Fitting a minibinder to an ABM domain

The surface this binder covers is a mostly greasy patch with charged edges, formed by helices, strands and loops of an ABM domain-containing protein from Actinomycetes. The binder has 87 residues and makes most of its contacts through its fourth helix.

Target sequence: MTSAGSNEGGTVLELVVFRAKEGVTRERLLGTVDAVSEWARAQPGFVSRDLTYDAAGDRWVEMIWWTSTADAEASVKAAETSDLCAPMFALIDPESMLFLHGVPQIERVVA

Starting binder: NEALEEVKKALEEFKEEFEENPSEEVSEEIAKKLYRLLKEYKDNKEVLEEIKKALEELKDLMEKEGFIPAIMNFYVLLAYADELIEN

Modelled complex:
Amino acid sequence: MTSAGSNEGGTVLELVVFRAKEGVTRERLLGTVDAVSEWARAQPGFVSRDLTYDAAGDRWVEMIWWTSTADAEASVKAAETSDLCAPMFALIDPESMLFLHGVPQIERVVA
Amino acid sequence: NEALEEVKKALEEFKEEFEENPSEEVSEEIAKKLYRLLKEYKDNKEVLEEIKKALEELKDLMEKEGFIPAIMNFYVLLAYADELIEN
């Protein structure tokens, strides 16, 4: 049962795909990660956060699982005033960002 | 002056576009248009302040209408606008 436990409480995926602004290094972007994780862990309904990098497309993929749509949407509203999230927002190329909430349509398939 | 009047007209048209067709897709398209205006007028702080005002108003309208994922685009744009205005 690989990873099955990490999604048992998560019913909504928050998917973010983005490029950093021109001139922003991977190190500088990664420097914002711990603050966002600290903020996310404090939000009602937070389950897990993954941040990955697609080198071929020079873009980041973030996945956050929430226990409900209501919790996911509350987190979006809370992010507006978060001093912990603001440094990462400042590094995102606004034209590049895809942000969505997805509801699972199947049970997680594992090996 | 003339740039400010042109931008104000465009911003009003974006608001009307959303009100006529409220959706996540229209919200995202408007965010892209606002980003292009910020880039176009990056050296004109008076125009940037007007765009920032519209960003706040549209974000609040979209939130009120329940398009919550879309408002994240506006947080990122507001951060960019602040950077441009302060520097």
């Amino acid at each position: 049962m690989t990873s099955a436990g990490s999604n048992e409480g998560g019913t909504v995926l928050e998917l973010v795909v983005f490029r950093a602004k021109e001139g922003v290094t991977r190190e500088r972007l990664l420097g914002t990660v711990d603050a966002v994780s600290e903020w996310a862990r404090a939000q009602p309904g937070f389950v897990s956060r993954d941040l990955t990098y697609d080198a071929a497309g020079d873009r980041w993929v973030e996945m956050i699982w929430w226990t409900s749509t209501a919790d996911a949407e509350a987190s979006v509203k809370a992010a507006e005033t978060s001093d912990l999230c603001a440094p990462m927002f400042a590094l995102i190329d606004p034209e590049s960002m895809l942000f969505l909430h997805g509801v699972p349509q199947i049970e997680r398939v594992v090996a | 002056n003339e740039a400010l009047e042109e931008v104000k007209k465009a911003l009003e048209e974006f608001k009307e576009e959303f009100e006529e067709n409220p959706s996540e897709e229209v919200s995202e398209e408007i965010a892209k248009k606002l980003y292009r205006l910020l880039k176009e007028y990056k050296d004109n702080k008076e125009v940037l302040e007007e765009i920032k005002k519209a960003l706040e108003e549209l974000k609040d309208l979209m939130e009120k209408e329940g398009f919550i994922p879309a408002i994240m685009n506006f947080y990122v744009l507001l951060a960019y606008a602040d950077e441009l205005i302060e520097n």

Every structure and binding effect here comes from computation, not experiment. Each step mutates the incumbent, the best binder so far, and is judged against it.

1. Problem: Leu34, in the binder's second helix, has no steady target contact. Does Leu34 to Ile bring stronger binding? Solution: No, predicted binding weakens. Ile makes no steady contact either, so the interface offers little explanation. Its branched side chain may suit the helix less well.

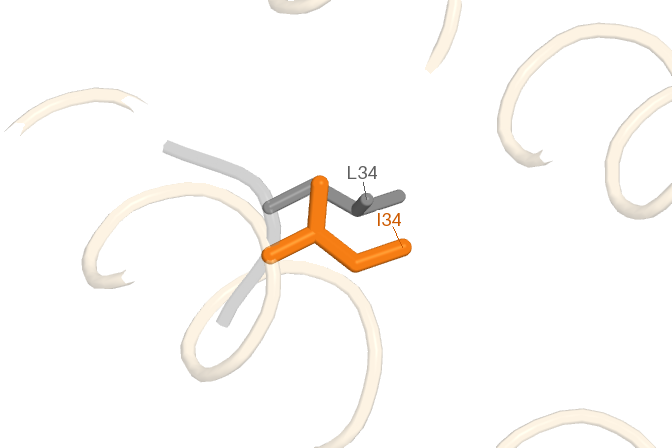
Leu34 to Ile, with no target residue close enough to draw; close-ups show old side chains gray, new ones orange and target residues blue. In every panel, a dashed line is a polar contact in that particular model; the text counts only contacts that most of the models share.

2. Problem: Binder Tyr35 rests on target Pro94 and Glu95, Ile71 on target Val76, and binder Val76 on target Ile92, Pro94 and Met97. Any penalty from Tyr35 to His, Ile71 to Trp and Val76 to Ser? Solution: Yes, a large predicted one, with no reliable placement of the binder. Polar Ser plausibly suits the greasy patch poorly, but any of the mutations could be responsible.

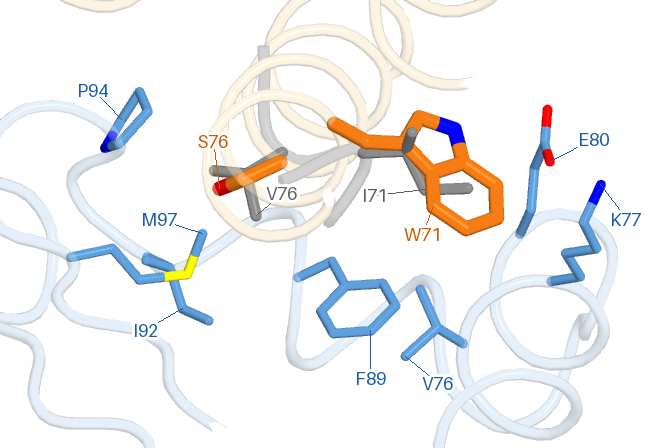
Val76 to Ser and Ile71 to Trp, near target Val76, Ile92, Pro94 and Met97.

3. Problem: Binder Lys59 forms a salt bridge with target Glu80, Met72 lies against target Val76, Phe89, Met97 and Phe99, and Asn73 meets target Met97. Are Lys59 to Leu, Met72 to Phe and Asn73 to Phe together a gain, a loss or neutral? Solution: A predicted gain, and the new incumbent. Phe72 reaches target Val16 in place of Val76, Phe73 adds target Pro94, and Leu59 only grazes Glu80. Burying more nonpolar surface probably outweighs the lost salt bridge, though the credit is shared.

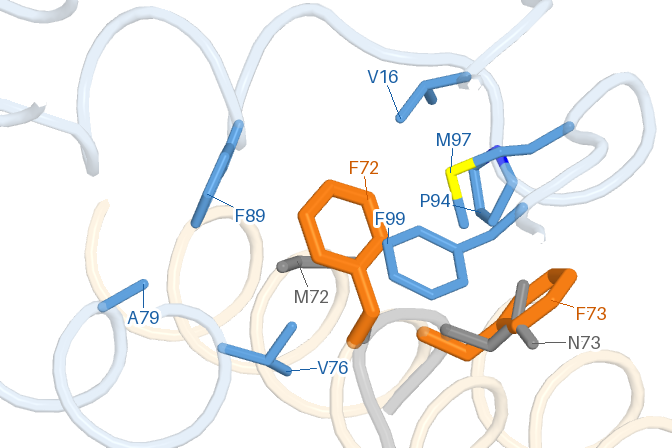
Met72 to Phe and Asn73 to Phe, near target Val16, Phe89, Pro94, Met97 and Phe99.

4. Problem: Binder Leu59 skims target Glu80, Tyr80 leans on target Lys21, and Glu83 brushes target Arg28 and Ala90. Do Leu59 to Phe, Tyr80 to His and Glu83 to Leu strengthen binding? Solution: No, modelled binding weakens. Phe59 settles against Glu80, and His80 hydrogen-bonds to the backbone of target Ile92, but binder Tyr75 loses its hydrogen bond to Glu80. The contacts identify no single cause.

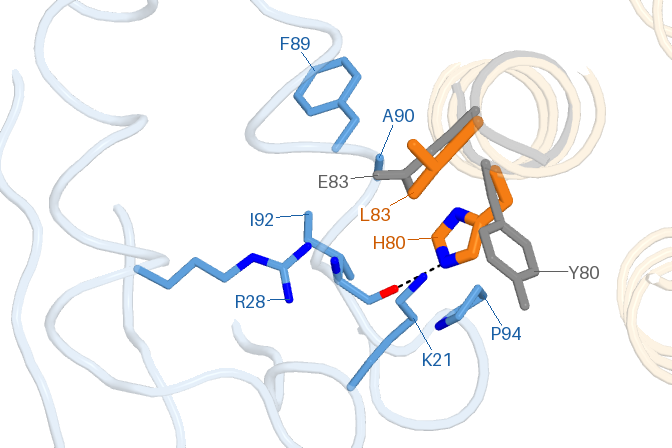
Tyr80 to His and Glu83 to Leu, near target Lys21, Arg28, Ala90 and Ile92.

5. Problem: Binder Leu77 sits against target Pro94. Is there a penalty for Leu77 to Lys? Solution: Yes, a heavy one in the prediction, which finds no trustworthy binding arrangement. A charge beside the nonpolar proline ring is probably costly to bury.

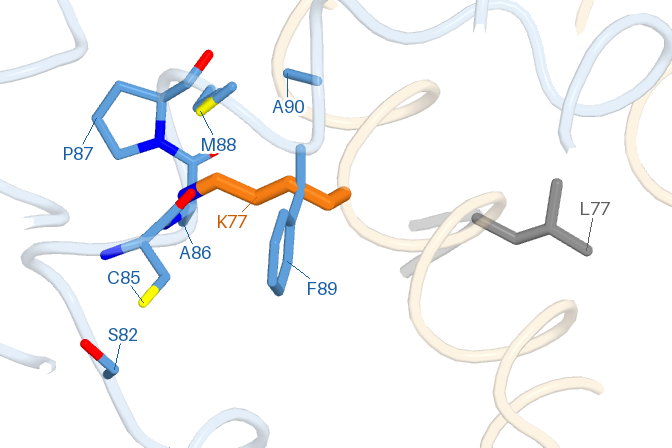
Leu77 to Lys, overlaid on the earlier design's pose, near target Ala86, Pro87, Met88 and Phe89.

6. Problem: Binder Tyr35 touches target Lys21, Pro94 and Glu95. Does Tyr35 to Phe count as gain, loss or neutral? Solution: A large predicted loss. Phe keeps Pro94 and Glu95 but loses Lys21, and contacts slip along the binder's fourth helix. Only a hydroxyl is removed, suggesting that this charged edge favors a polar tip.

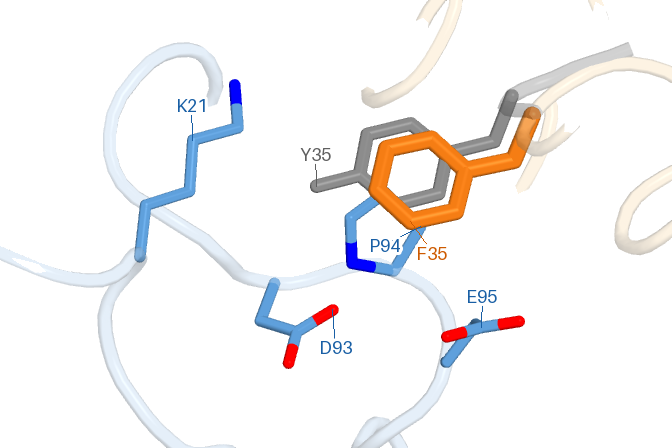
Tyr35 to Phe, near target Lys21, Asp93, Pro94 and Glu95.

7. Problem: Binder Phe73 covers target Pro94 and Met97, Tyr80 meets target Lys21, and Glu83 grazes target Arg28 and Ala90. Do Phe73 to Leu, Tyr80 to Asp and Glu83 to Gln improve binding? Solution: No, binding is expected to weaken. Leu73 and Gln83 keep the same partners and Asp80 forms a salt bridge with Lys21, while binder Tyr35 loses that lysine. The charge pair may not repay the loss of aromatic surface.

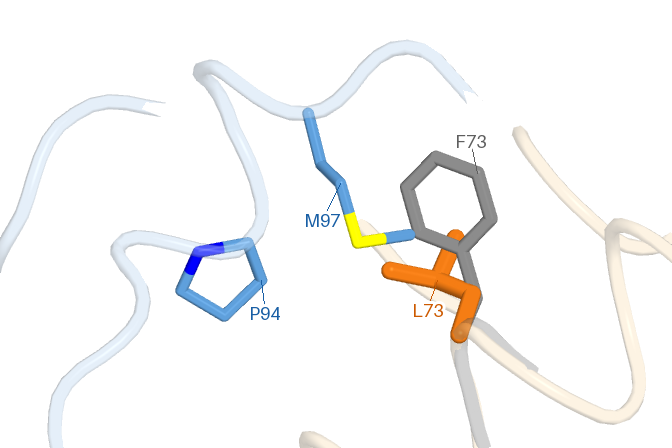
Phe73 to Leu, near target Pro94 and Met97.

8. Problem: Binder Tyr35 touches target Lys21, Pro94 and Glu95, and Leu77 also meets Pro94. Binder Tyr75 spans target Val76, Lys77, Ala79, Glu80 and Phe89, hydrogen-bonding to Glu80 and the Lys77 backbone. Any penalty from Tyr35 to Arg, Tyr75 to Asn and Leu77 to Phe? Solution: None predicted, and no bonus either, so the incumbent stays. Arg35 and Asn75 hydrogen-bond to the target backbone at Pro94 and Val76 respectively, and Phe77 adds target Met97. Arg may supply a long, polar-tipped substitute for Tyr, though gains and losses could be cancelling.

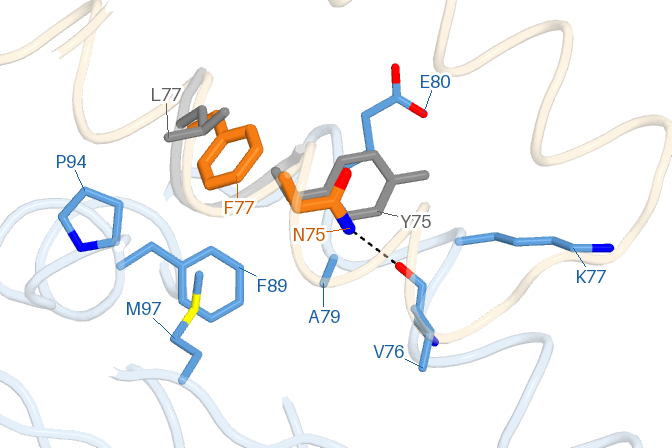
Tyr75 to Asn and Leu77 to Phe, near target Val76, Glu80, Phe89, Pro94 and Met97.

9. Problem: Binder Tyr35 lies by target Lys21, Pro94 and Glu95, Leu59 skims target Glu80, and Ile68 touches target Glu73, Val76 and Phe99. Are Tyr35 to Val, Leu59 to Tyr and Ile68 to Phe a gain, a loss or neutral? Solution: A large computed loss. Tyr59 hydrogen-bonds to Glu80, but Val35 misses Lys21 and Phe68 trades Phe99 for target Lys77. Step 6 makes position 35 a suspect, without clearing the others.

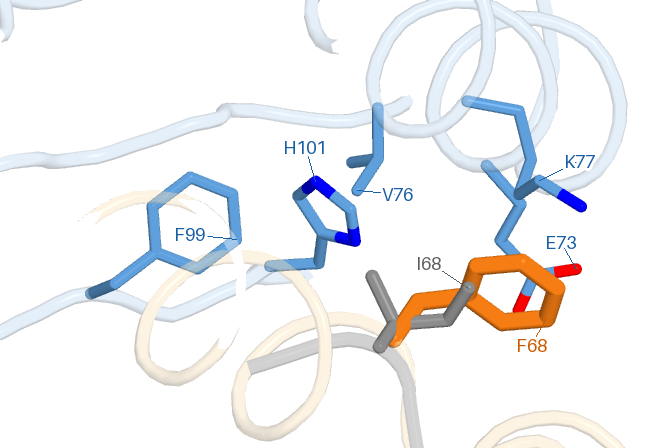
Ile68 to Phe, near target Glu73, Val76, Lys77 and Phe99.

10. Problem: Binder Phe72 nestles among target Val16, Phe89, Met97 and Phe99, binder Val76 meets target Phe89, Ile92 and Met97, and Tyr80 meets target Lys21. Do Phe72 to Val, Val76 to Tyr and Tyr80 to Glu bring stronger binding? Solution: No, predicted binding drops. Val72 loses Val16 and Phe89, while Tyr76 adds target Pro94 and the new Glu pairs with Lys21. An underfilled pocket at binder position 72 is one plausible cause.

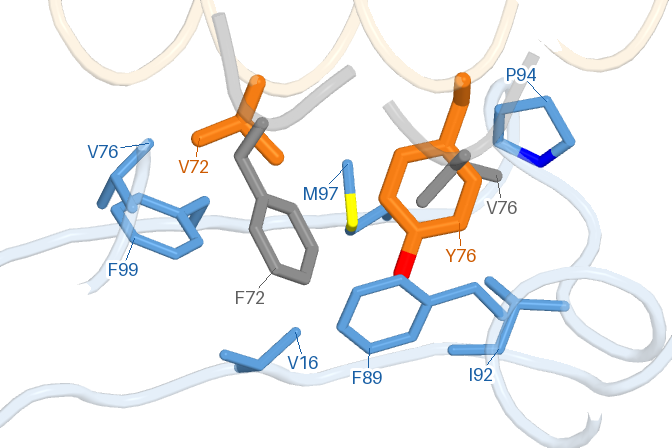
Phe72 to Val and Val76 to Tyr, near target Val16, Phe89, Ile92, Met97 and Phe99.

11. Problem: Binder Ile68 rests against target Glu73, Val76 and Phe99. Does Ile68 to Val carry a penalty? Solution: Yes, a large modelled one. The shorter side chain loses target Val76, as does binder Ile71. Ile's extra carbon seems to help seat this end of the helix.

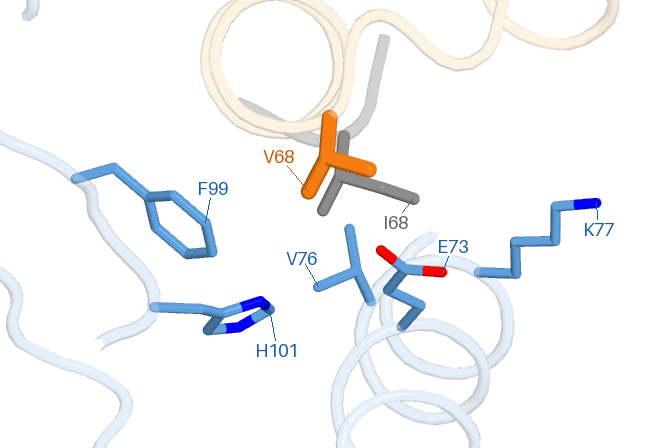
Ile68 to Val, near target Glu73, Val76 and Phe99.

12. Problem: Binder Tyr75 lies across target Val76, Ala79 and Phe89 and hydrogen-bonds to target Glu80 and the Lys77 backbone. Is Tyr75 to Ile a gain, a loss or neutral? Solution: A predicted gain, which carries forward. Ile gives up Lys77 and the hydrogen bonds but keeps the other partners, and binder Leu59 closes on Glu80. A compact side chain probably fits this spot more snugly.

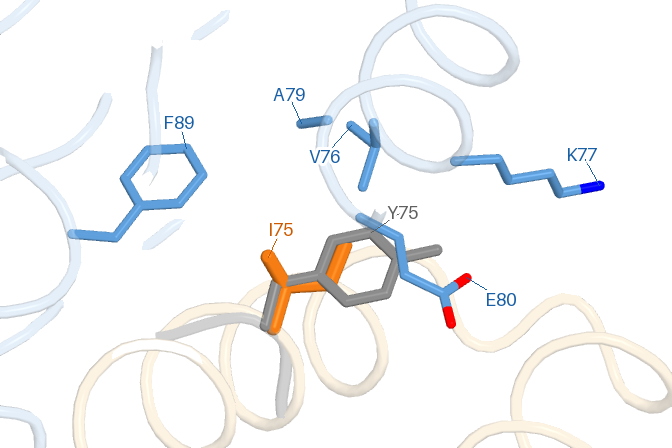
Tyr75 to Ile, near target Val76, Lys77, Ala79, Glu80 and Phe89.

13. Problem: Binder Lys42, in a loop, has no steady target contact, Pro69 touches target Phe99, and Ile75 meets target Val76, Ala79, Glu80 and Phe89. Do Lys42 to Glu, Pro69 to Glu and Ile75 to Met strengthen binding? Solution: No, computed binding falls sharply. The mutated positions keep their partners, while binder Phe72 shifts from target Val76 to Val16. Flexible Met may fit less well, but the contacts explain little.

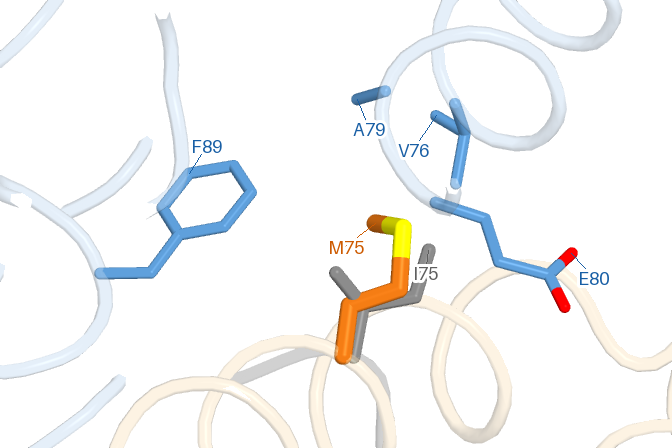
Ile75 to Met, near target Val76, Ala79, Glu80 and Phe89.

14. Problem: Binder Met62 lacks a steady target contact, Ile71 touches target Val76, and Phe73 now touches target Met97. Any penalty from Met62 to Ala, Ile71 to Val and Phe73 to His? Solution: Neither penalty nor bonus is predicted, and the incumbent remains. Val71 and His73 keep the same partners, suggesting some tolerance for similar shapes.

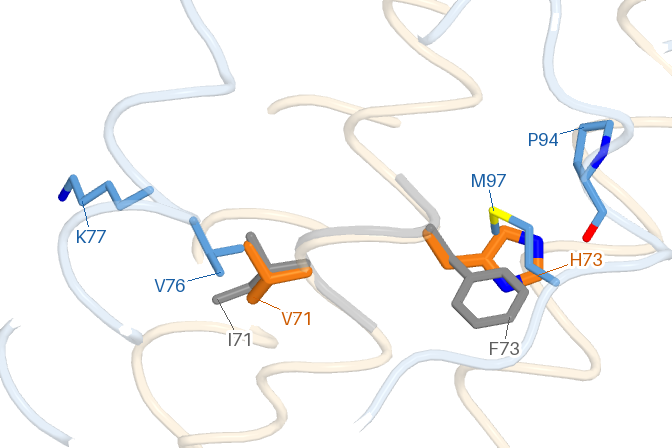
Phe73 to His and Ile71 to Val, near target Val76, Lys77, Pro94 and Met97.

15. Problem: Binder Ala79 faces target Ala86, Phe89 and Ala90. Is Ala79 to Met a gain, a loss or neutral? Solution: A large predicted loss. Met touches the same residues, while binder Tyr35 loses target Lys21. The helices probably sit too close here for a long side chain.

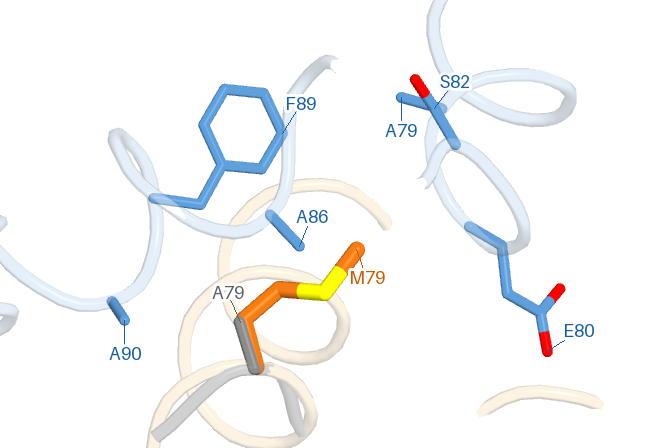
Ala79 to Met, near target Ala86, Phe89 and Ala90.

16. Problem: Binder Pro69 lies against target Phe99. Does Pro69 to Glu alone bring stronger binding? Solution: No, predicted binding about matches the incumbent's, and Pro stays. Glu keeps the Phe99 contact. This points toward Met75 or Glu42 as the trouble in step 13.

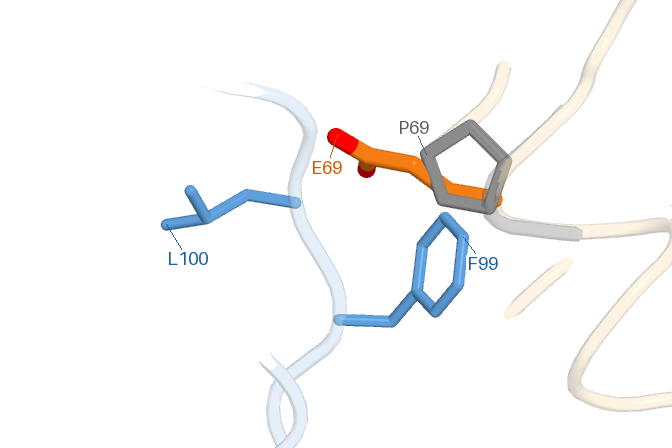
Pro69 to Glu, near target Phe99 and Leu100.

17. Problem: Binder Phe72 contacts target Val76, Phe89, Met97 and Phe99, binder Val76 contacts target Phe89, Ile92 and Met97, and Glu83 brushes target Arg28 and Ala90. Any penalty from Phe72 to Trp, Val76 to Asp and Glu83 to Ala? Solution: Yes, a steep one in the model. Trp72 keeps its partners, but Asp76 retains only Phe89 and Ala83 has no steady contact. A charge in the greasy center is the likeliest cause, though it is not tested alone.

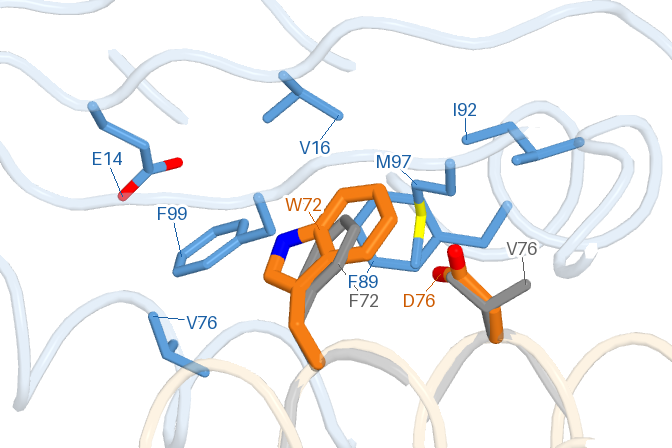
Phe72 to Trp and Val76 to Asp, near target Phe89, Ile92, Met97 and Phe99.

18. Problem: Binder Val47 has no steady target contact, Glu63 sits near the like-charged target Glu80, and Tyr80 leans on target Lys21. Are Val47 to Ala, Glu63 to Lys and Tyr80 to Trp a gain, a loss or neutral? Solution: A predicted gain, giving a new incumbent. Lys63 turns repulsion into a salt bridge with Glu80, and Trp80 extends to target Ala90 while holding Lys21. Either or both may help; Ala47 stays off the interface.

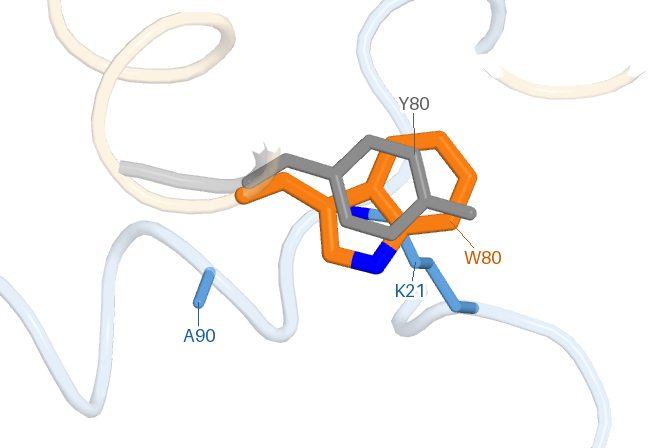
Tyr80 to Trp, near target Lys21 and Ala90.

19. Problem: Glu16, in the binder's first helix, has no steady target contact. Does Glu16 to Lys strengthen binding? Solution: No, expected binding is about level, so the incumbent stands. Lys also stays clear of the target, which probably explains why reversing the charge matters little.

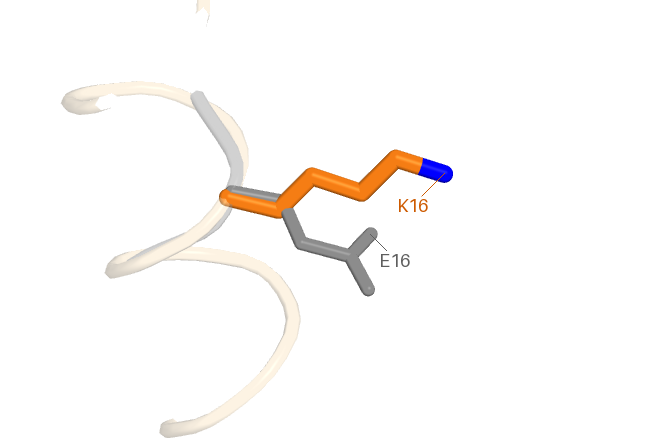
Glu16 to Lys, with no target residue near enough to draw.

The best design combines the mutations of steps 3, 12 and 18. It has a confidently modelled interface and is predicted to bind far better than the starting binder.

Final binder: NEALEEVKKALEEFKEEFEENPSEEVSEEIAKKLYRLLKEYKDNKEALEEIKKALEELLDLMKKEGFIPAIFFFIVLLAWADELIEN

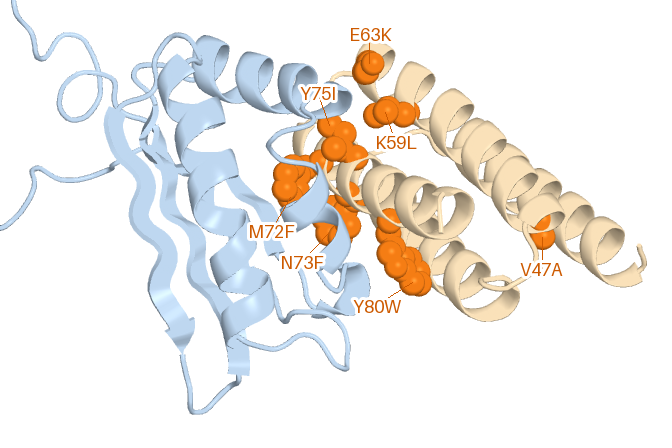
The final complex, with the target pale blue, the binder pale orange and side chains that differ from the start as orange spheres.

For this target, the predictions favor a closely fitted nonpolar face on the binder's fourth helix. Ile68, Phe72, Ile75 and Val76 cover the patch around target Val76, Phe89, Met97 and Phe99, Phe73 and Leu77 meet target Pro94, and little Ala79 leaves room beside target Ala86 and Ala90. At the edges, they favor a long, polar-tipped residue like Tyr35 by target Lys21 and Glu95, a broad ring like Trp80 by Lys21, and a positive Lys63 opposite target Glu80, though the last two are only tested together.

The predictions argue against shortening binder position 68, enlarging 79, removing the hydroxyl at 35 or placing a charge at 77. Mixed steps also caution against polar residues at binder position 76 and acids at 80. Here, a good nonpolar fit appears to count for more than an extra hydrogen bond or salt bridge.